Interviewer: The target is a Fic family protein from Rothia, possibly just one domain: MSSAHISVDTALAIHQLLINRFGGSAGVRDLDTLEGILQSPYQTFGGEELYPHIVDKAVHLCVEVIRQHPFVDGNKRVAVALLGALLECHGFYLVDDSTHLYNKVIGLVTHVCSIEEFTQYVHSHLTSSLE

The starting design is a nanobody: QLQLVESGGGLVQAGGSLRLSCTASGFTFPMGWFRQGPGKEREFVASIGYFSGKTYYADSVKGRFTISRDNAKNTLYLQMNSLKSEDTAVYYCATSVNVLLLKLRPEDADYWGKGTRVTVSS

This is the structural model for those sequences.
Amino acid sequence: MSSAHISVDTALAIHQLLINRFGGSAGVRDLDTLEGILQSPYQTFGGEELYPHIVDKAVHLCVEVIRQHPFVDGNKRVAVALLGALLECHGFYLVDDSTHLYNKVIGLVTHVCSIEEFTQYVHSHLTSSLE
Amino acid sequence: QLQLVESGGGLVQAGGSLRLSCTASGFTFPMGWFRQGPGKEREFVASIGYFSGKTYYADSVKGRFTISRDNAKNTLYLQMNSLKSEDTAVYYCATSVNVLLLKLRPEDADYWGKGTRVTVSS
Repeated sequence: MSSAHISVDTALAIHQLLINRFGGSAGVRDLDTLEGILQSPYQTFGGEELYPHIVDKAVHLCVEVIRQHPFVDGNKRVAVALLGALLECHGFYLVDDSTHLYNKVIGLVTHVCSIEEFTQYVHSHLTSSLE
Repeated sequence: QLQLVESGGGLVQAGGSLRLSCTASGFTFPMGWFRQGPGKEREFVASIGYFSGKTYYADSVKGRFTISRDNAKNTLYLQMNSLKSEDTAVYYCATSVNVLLLKLRPEDADYWGKGTRVTVSS
């Protein structure tokens, strides 16, 4: 059975893979921040989840990694990878080019793309099966 | 650097079976098998996700090949049944740091094994 969320150890392993592949400085800027980011998609208020749909959880996770920069380098790449990993944890996959998704993430940072627009993009490319 | 080591290749008669293994030296995200036949480009065979265990197969091998993984051992397997002469190839284990890939292409793989040769005689 897959985990409902991504552990800190898994996030660290993903970051190390990306640094090894693409370069940049290794290291976590703030481990407590990373831990909080990974738990935040599951936050509740009044007994209700703030992000009940998996796409909303994945988008939130991605946005928080970008905003809070828990790693020394590679935060945008990690944000993309964690979005995909969380979707897979729940049995979903994105049908698109990772370059397109990365460019959408750049759009969030530069305010060219709204969170609502990004969420719609993820929804429109989501599948529960591999073909 | 992550290393992938394949084993289990060999010579087998058409209709026979082989089981390939690939051991990774550390954490891997999606893993897959590719193959390259004589004079051909490397092609996708099968892949399996780390978290879900969801599998995907090329049409040419569906129903005959079974991919599986043991995350505790960092090991990937390919059970090949009902082998045909067109299955003759060097088989490569691969992984990508890009979990968003629905279909793995050779250009999308970030780490490759050295390959193991499978020869299917008629």

How does it sit?

Designer: All structures and binding effects here are predictions, not experimental findings. Numbering runs sequentially along each chain, without an antibody scheme. The binder's Phe27, Phe29 and Val97 lie along the target helix spanning Thr10 to Phe22. Binder Phe51 and Ser52 meet target Glu88, while binder Val99, Leu100 and Leu102 cover a patch including target Ala81, Tyr93 and Leu94.

Interviewer: Take F51V with S52N. Phe51 rests against target Thr10, Ala85, Glu88 and Cys89, and Ser52 hydrogen-bonds to target Glu88 and Tyr93. Tighter or looser binding?

Designer: Much looser, by prediction, with no reliable placement. Valine probably underfills the phenylalanine's space, though either mutation could be responsible.

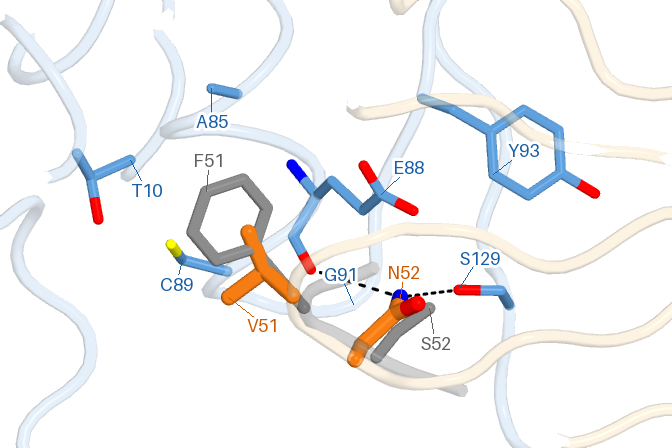
F51V and S52N near target Glu88 and Tyr93, with old side chains gray, new ones orange and target residues blue. Dashes in these pictures mark polar contacts in a single prediction; only those that persist from model to model count as bonds in the text.

Interviewer: Evaluate G49R with Y111R. Gly49 grazes target Glu88, and Tyr111 grazes target Leu17, Asn20 and Arg21. Better binder, worse or equivalent?

Designer: A far worse predicted binder, without a settled pose. Such faint original contacts don't explain why.

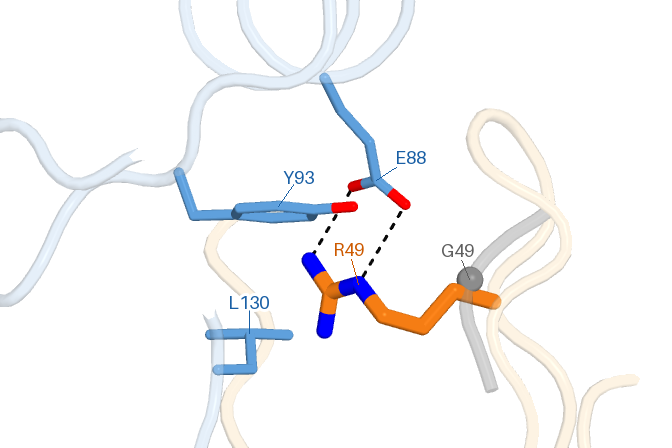
G49R beside target Glu88, Tyr93 and Leu130.

Interviewer: Characterise F51I with Y56L. These replace the binder rings against target Ala85 and Leu130, respectively.

Designer: Greatly impaired binding is predicted, and no dependable complex emerges. Smaller, branched side chains may not reproduce the rings' broad packing.

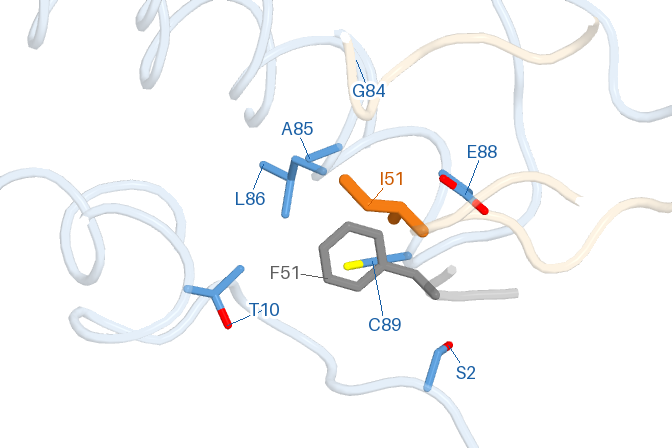
F51I overlaid on the earlier design's pose, near target Thr10, Ala85 and Cys89.

Interviewer: G49A and S52I change the glycine skimming target Glu88 and the serine bonded to it. Tighter or looser?

Designer: Far looser in the model, with the placement uncertain. Isoleucine lacks serine's hydroxyl, so lost hydrogen bonding may contribute.

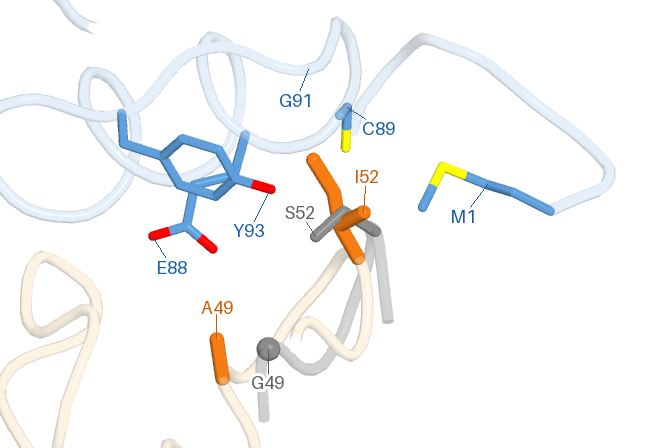
S52I and G49A near target Glu88 and Tyr93.

Interviewer: Evaluate F29R with V97Y. Phe29 touches target Ile14, and Val97 touches target Leu17, Leu18, Arg21 and Phe22.

Designer: A much worse binder, as computed, with no trustworthy pose. Charge beside a hydrophobic surface could hurt, as could tyrosine's bulk.

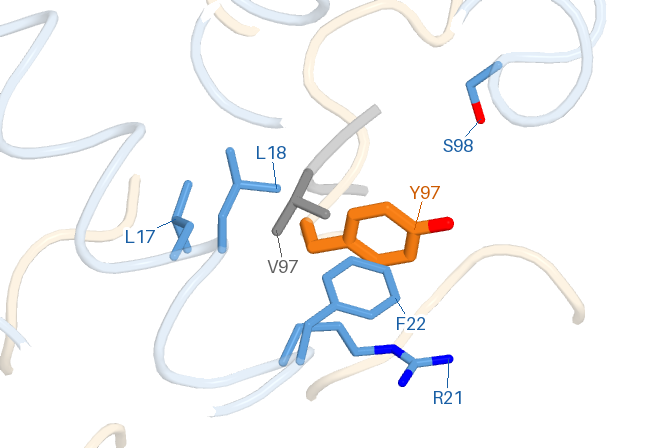
V97Y among target Leu17, Leu18, Arg21 and Phe22.

Interviewer: Characterise L100F with L102N. Leu100 contacts target Leu94 and Leu101, and Leu102 contacts target Tyr93, Val95 and Leu130.

Designer: Predicted binding is severely impaired, and the arrangement is unresolved. A rigid ring and a polar amide may suit this greasy patch less well than flexible leucines.

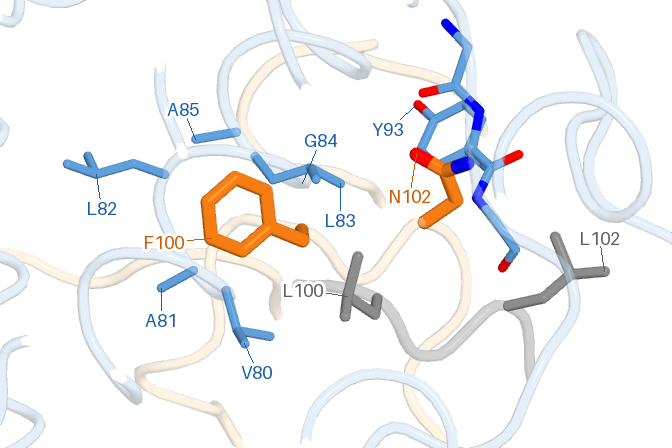
L100F and L102N overlaid on the earlier design's pose, near target Gly84, Tyr93 and Leu94.

Interviewer: Still from the starting design, G49K with K54R. Gly49 hardly reaches target Glu88. Lys54 touches target Tyr93 and Leu130 and hydrogen-bonds to the target's Ser128 backbone. Tighter or looser?

Designer: Much tighter, by prediction, so both carry forward in the best design so far. Lys49 lies against target Glu88 and Tyr93, forming a salt bridge with the glutamate, while Arg54 hydrogen-bonds to the target's Leu130 backbone. Pairing opposite charges plausibly helps, but this step cannot separate the mutations.

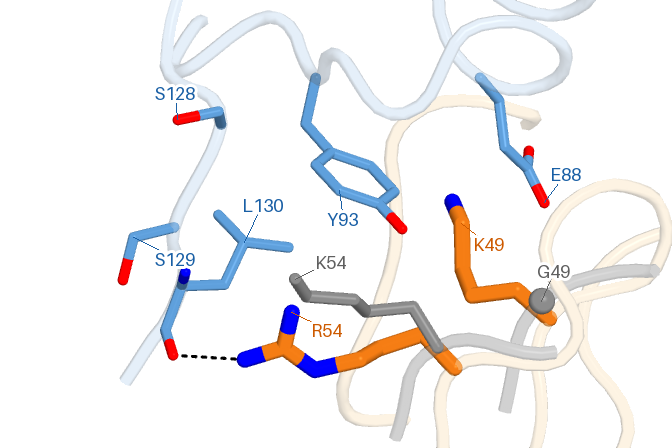
K54R and G49K with target Glu88, Tyr93, Ser128 and Leu130.

Interviewer: Against that design, evaluate K49Q with N98T. Lys49 makes that salt bridge, and binder Asn98 hydrogen-bonds to target Ser98.

Designer: A far worse predicted binder. Gln49 keeps the packing without the bridge, Thr98 touches target Ser98 without the hydrogen bond, and binder Ser52 loses a hydrogen bond to target Glu88. Packing alone seemingly cannot replace these polar interactions.

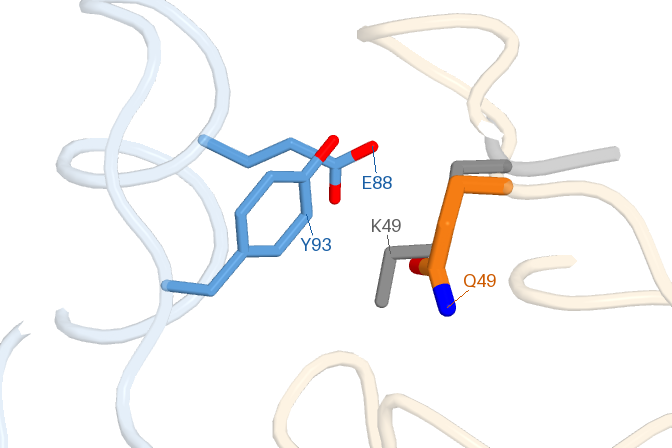
K49Q beside target Glu88 and Tyr93.

Interviewer: Characterise K49G with D108E. Lys49 pairs with target Glu88, while Asp108 has no lasting target contact.

Designer: Strongly impaired binding is expected. Gly49 only brushes the glutamate, and binder Glu108 finds no steady partner either. Losing lysine's bridge and packing is the likelier cause.

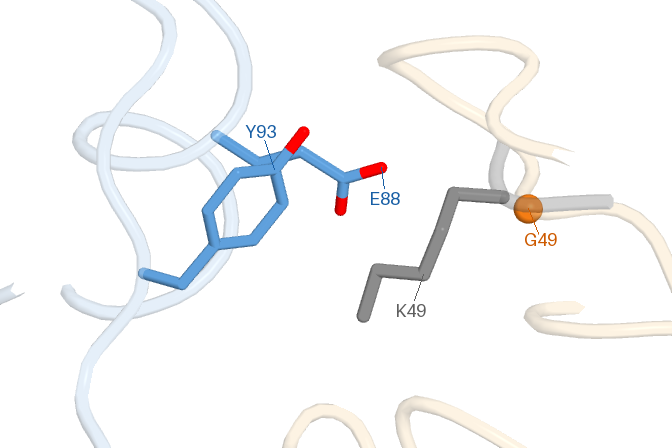
K49G beside target Glu88 and Tyr93.

Interviewer: F51N and N98S replace the ring against target Ala85 and the amide bonded to target Ser98. Tighter or looser?

Designer: Far looser in the prediction, which gives no convincing pose. Asparagine probably substitutes poorly for a hydrophobic ring, and the shorter serine may also matter.

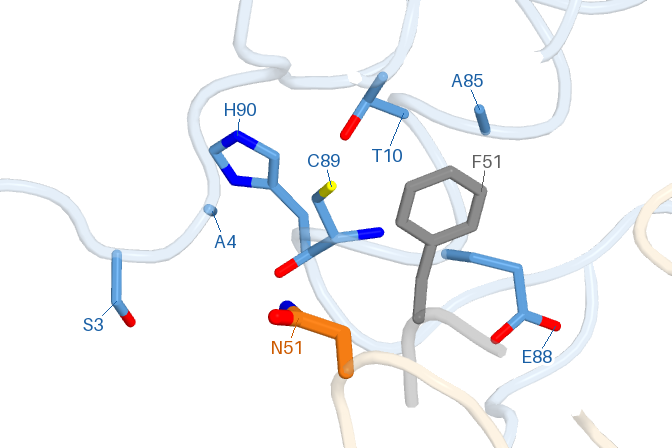
F51N near target Thr10, Ala85, Glu88 and Cys89.

Interviewer: Evaluate F51Y with V99M. Phe51 occupies that same site, and Val99 sits against target Ala81, Gly84 and Ala85.

Designer: A much worse binder in the model, which cannot place it securely. Both side chains grow, so either might crowd the target helix.

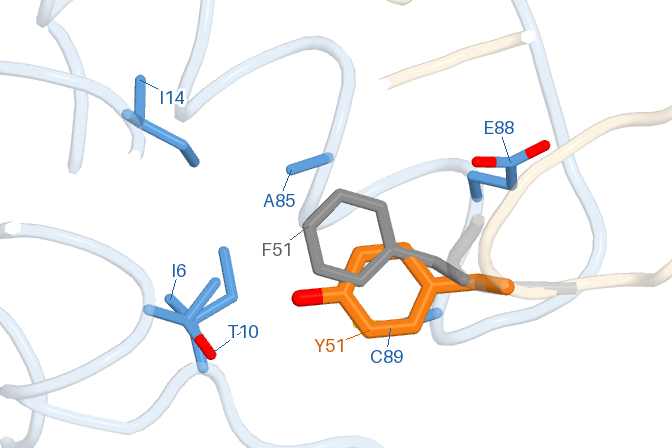
F51Y near target Thr10, Ile14, Ala85 and Cys89.

Interviewer: Characterise V97Y with N98H. Val97 now touches target Leu17, Arg21 and Phe22, and Asn98 bonds to target Ser98.

Designer: Computed binding is heavily impaired. Yet both replacements keep those interactions, so the contacts don't account for the drop.

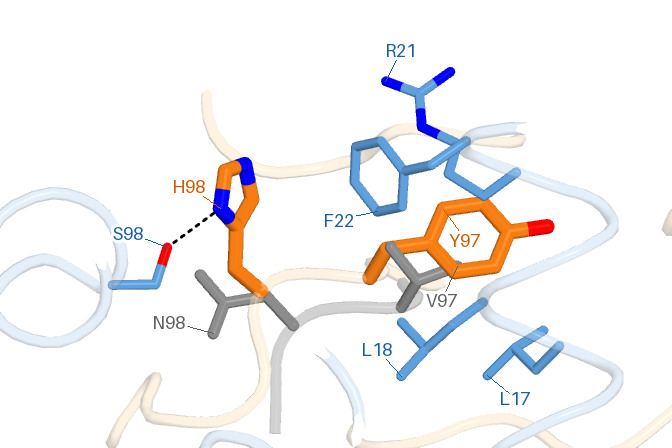
V97Y and N98H with target Leu17, Arg21, Phe22 and Ser98.

Interviewer: Consider T28L with L100F. Thr28 has no regular target partner, while Leu100 meets target Leu94, Ser98 and Leu101. Tighter or looser?

Designer: Looser, as predicted. Binder Leu28 skims target Leu17, Phe100 trades leucine's partners for target Gly84, and binder Arg54 loses its backbone hydrogen bond. The ring may not fit where leucine does.

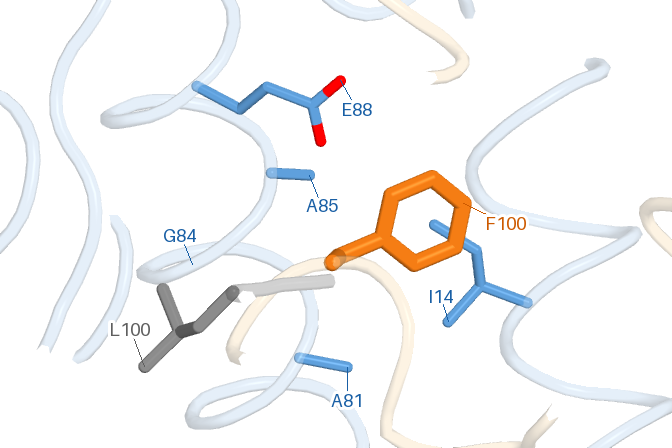
L100F near target Ala81, Gly84 and Ala85, with the old binder overlaid on the new pose.

Interviewer: Evaluate F51I with Y56F. Phe51 lies by target Thr10 and Ala85, and Tyr56 now touches target Glu131.

Designer: A far worse predicted binder, with no clear docking position. Isoleucine again replaces the ring at 51, which casts suspicion there, though tyrosine's lost hydroxyl could contribute.

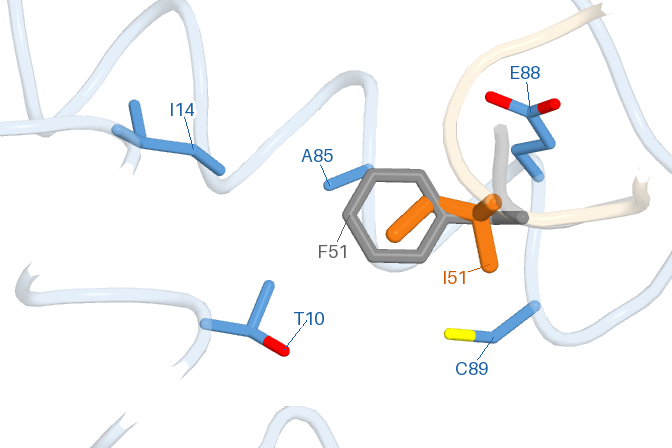
F51I near target Thr10, Ala85, Glu88 and Cys89.

Interviewer: Characterise T28S with P30I. Neither original residue contacts the target consistently.

Designer: Greatly improved binding is predicted, and both join the best design so far. Ser28 merely brushes target Leu17, and Ile30 has no stable contact. Elsewhere, binder Gln1 gains a hydrogen bond to the target's Asn20 backbone, and binder Phe29 reaches target Ala81. Proline restricts the backbone, so the loop may now settle differently, but neither mutation can be credited alone.

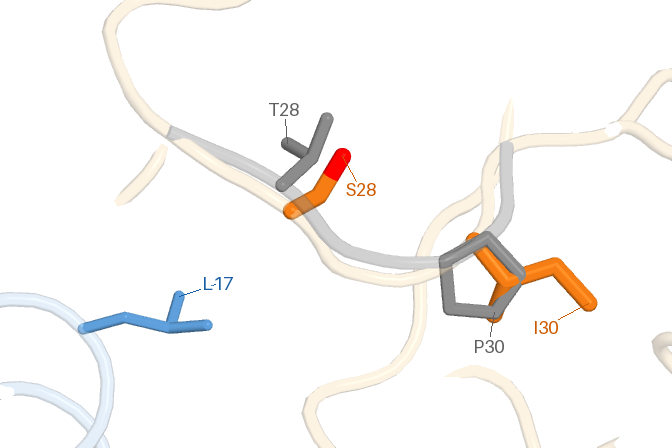
T28S and P30I with target Leu17.

Interviewer: From there, K49G with R54K. Lys49 contacts target Glu88 and Tyr93, and Arg54 now leans on target Leu130. Tighter or looser?

Designer: Looser in the model. Lys54 keeps the leucine contact, but Gly49 forfeits the bridge and packing, and binder Ser52 loses its hydrogen bond to target Tyr93. That again suggests Lys49 matters.

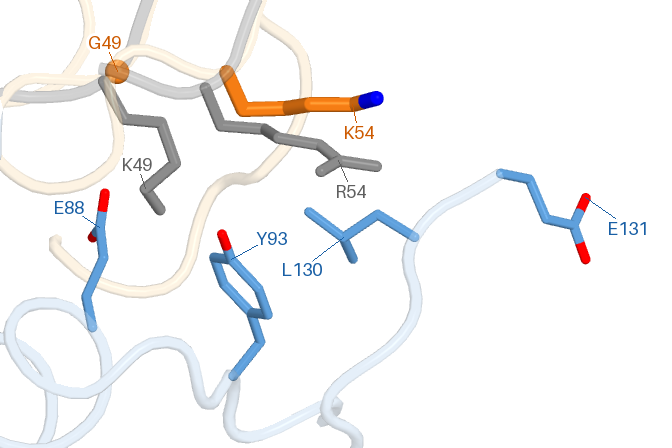
R54K and K49G with target Glu88, Tyr93, Leu130 and Glu131.

Interviewer: Which design is best overall?

Designer: The one carrying T28S, P30I, G49K and K54R, predicted to bind far better than the start, with a confidently modelled interface: QLQLVESGGGLVQAGGSLRLSCTASGFSFIMGWFRQGPGKEREFVASIKYFSGRTYYADSVKGRFTISRDNAKNTLYLQMNSLKSEDTAVYYCATSVNVLLLKLRPEDADYWGKGTRVTVSS

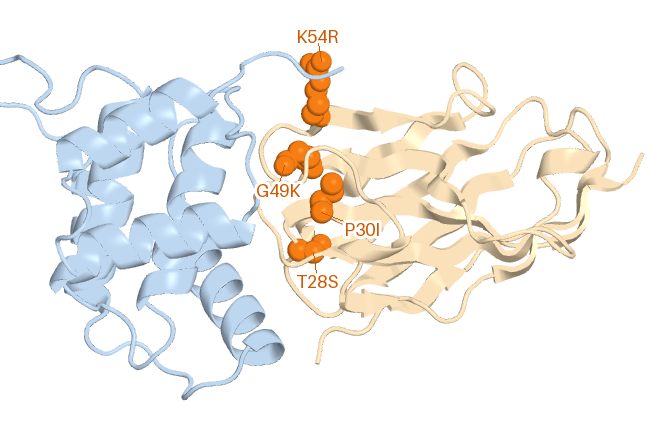
The whole final complex, with the target pale blue, the binder pale orange and side chains that differ from the start as orange spheres.

Interviewer: What does this target want from a binder?

Designer: Mutations come in pairs here, so individual preferences are inferences. Around target Glu88 and Tyr93, the predictions favor binder Lys49 for a salt bridge and Ser52 for hydrogen bonds, with Phe51 packing alongside and Arg54 by target Leu130. Positive charge is no guarantee, since arginine at 49 fares badly together with Y111R.

For the target's hydrophobic surfaces, they favor keeping the binder's aromatic Phe27 and Phe29, compact Val97 and Val99, and aliphatic Leu100 and Leu102, with Ser28 and Ile30 perhaps shaping the first loop. Binder Asn98 and Asp110 add a hydrogen bond to target Ser98 and a salt bridge to target Arg21. The predictions argue against replacing the binder's Phe51, removing its charge at 49, enlarging 97, 99 or 100, or putting polar side chains at 29 or 102.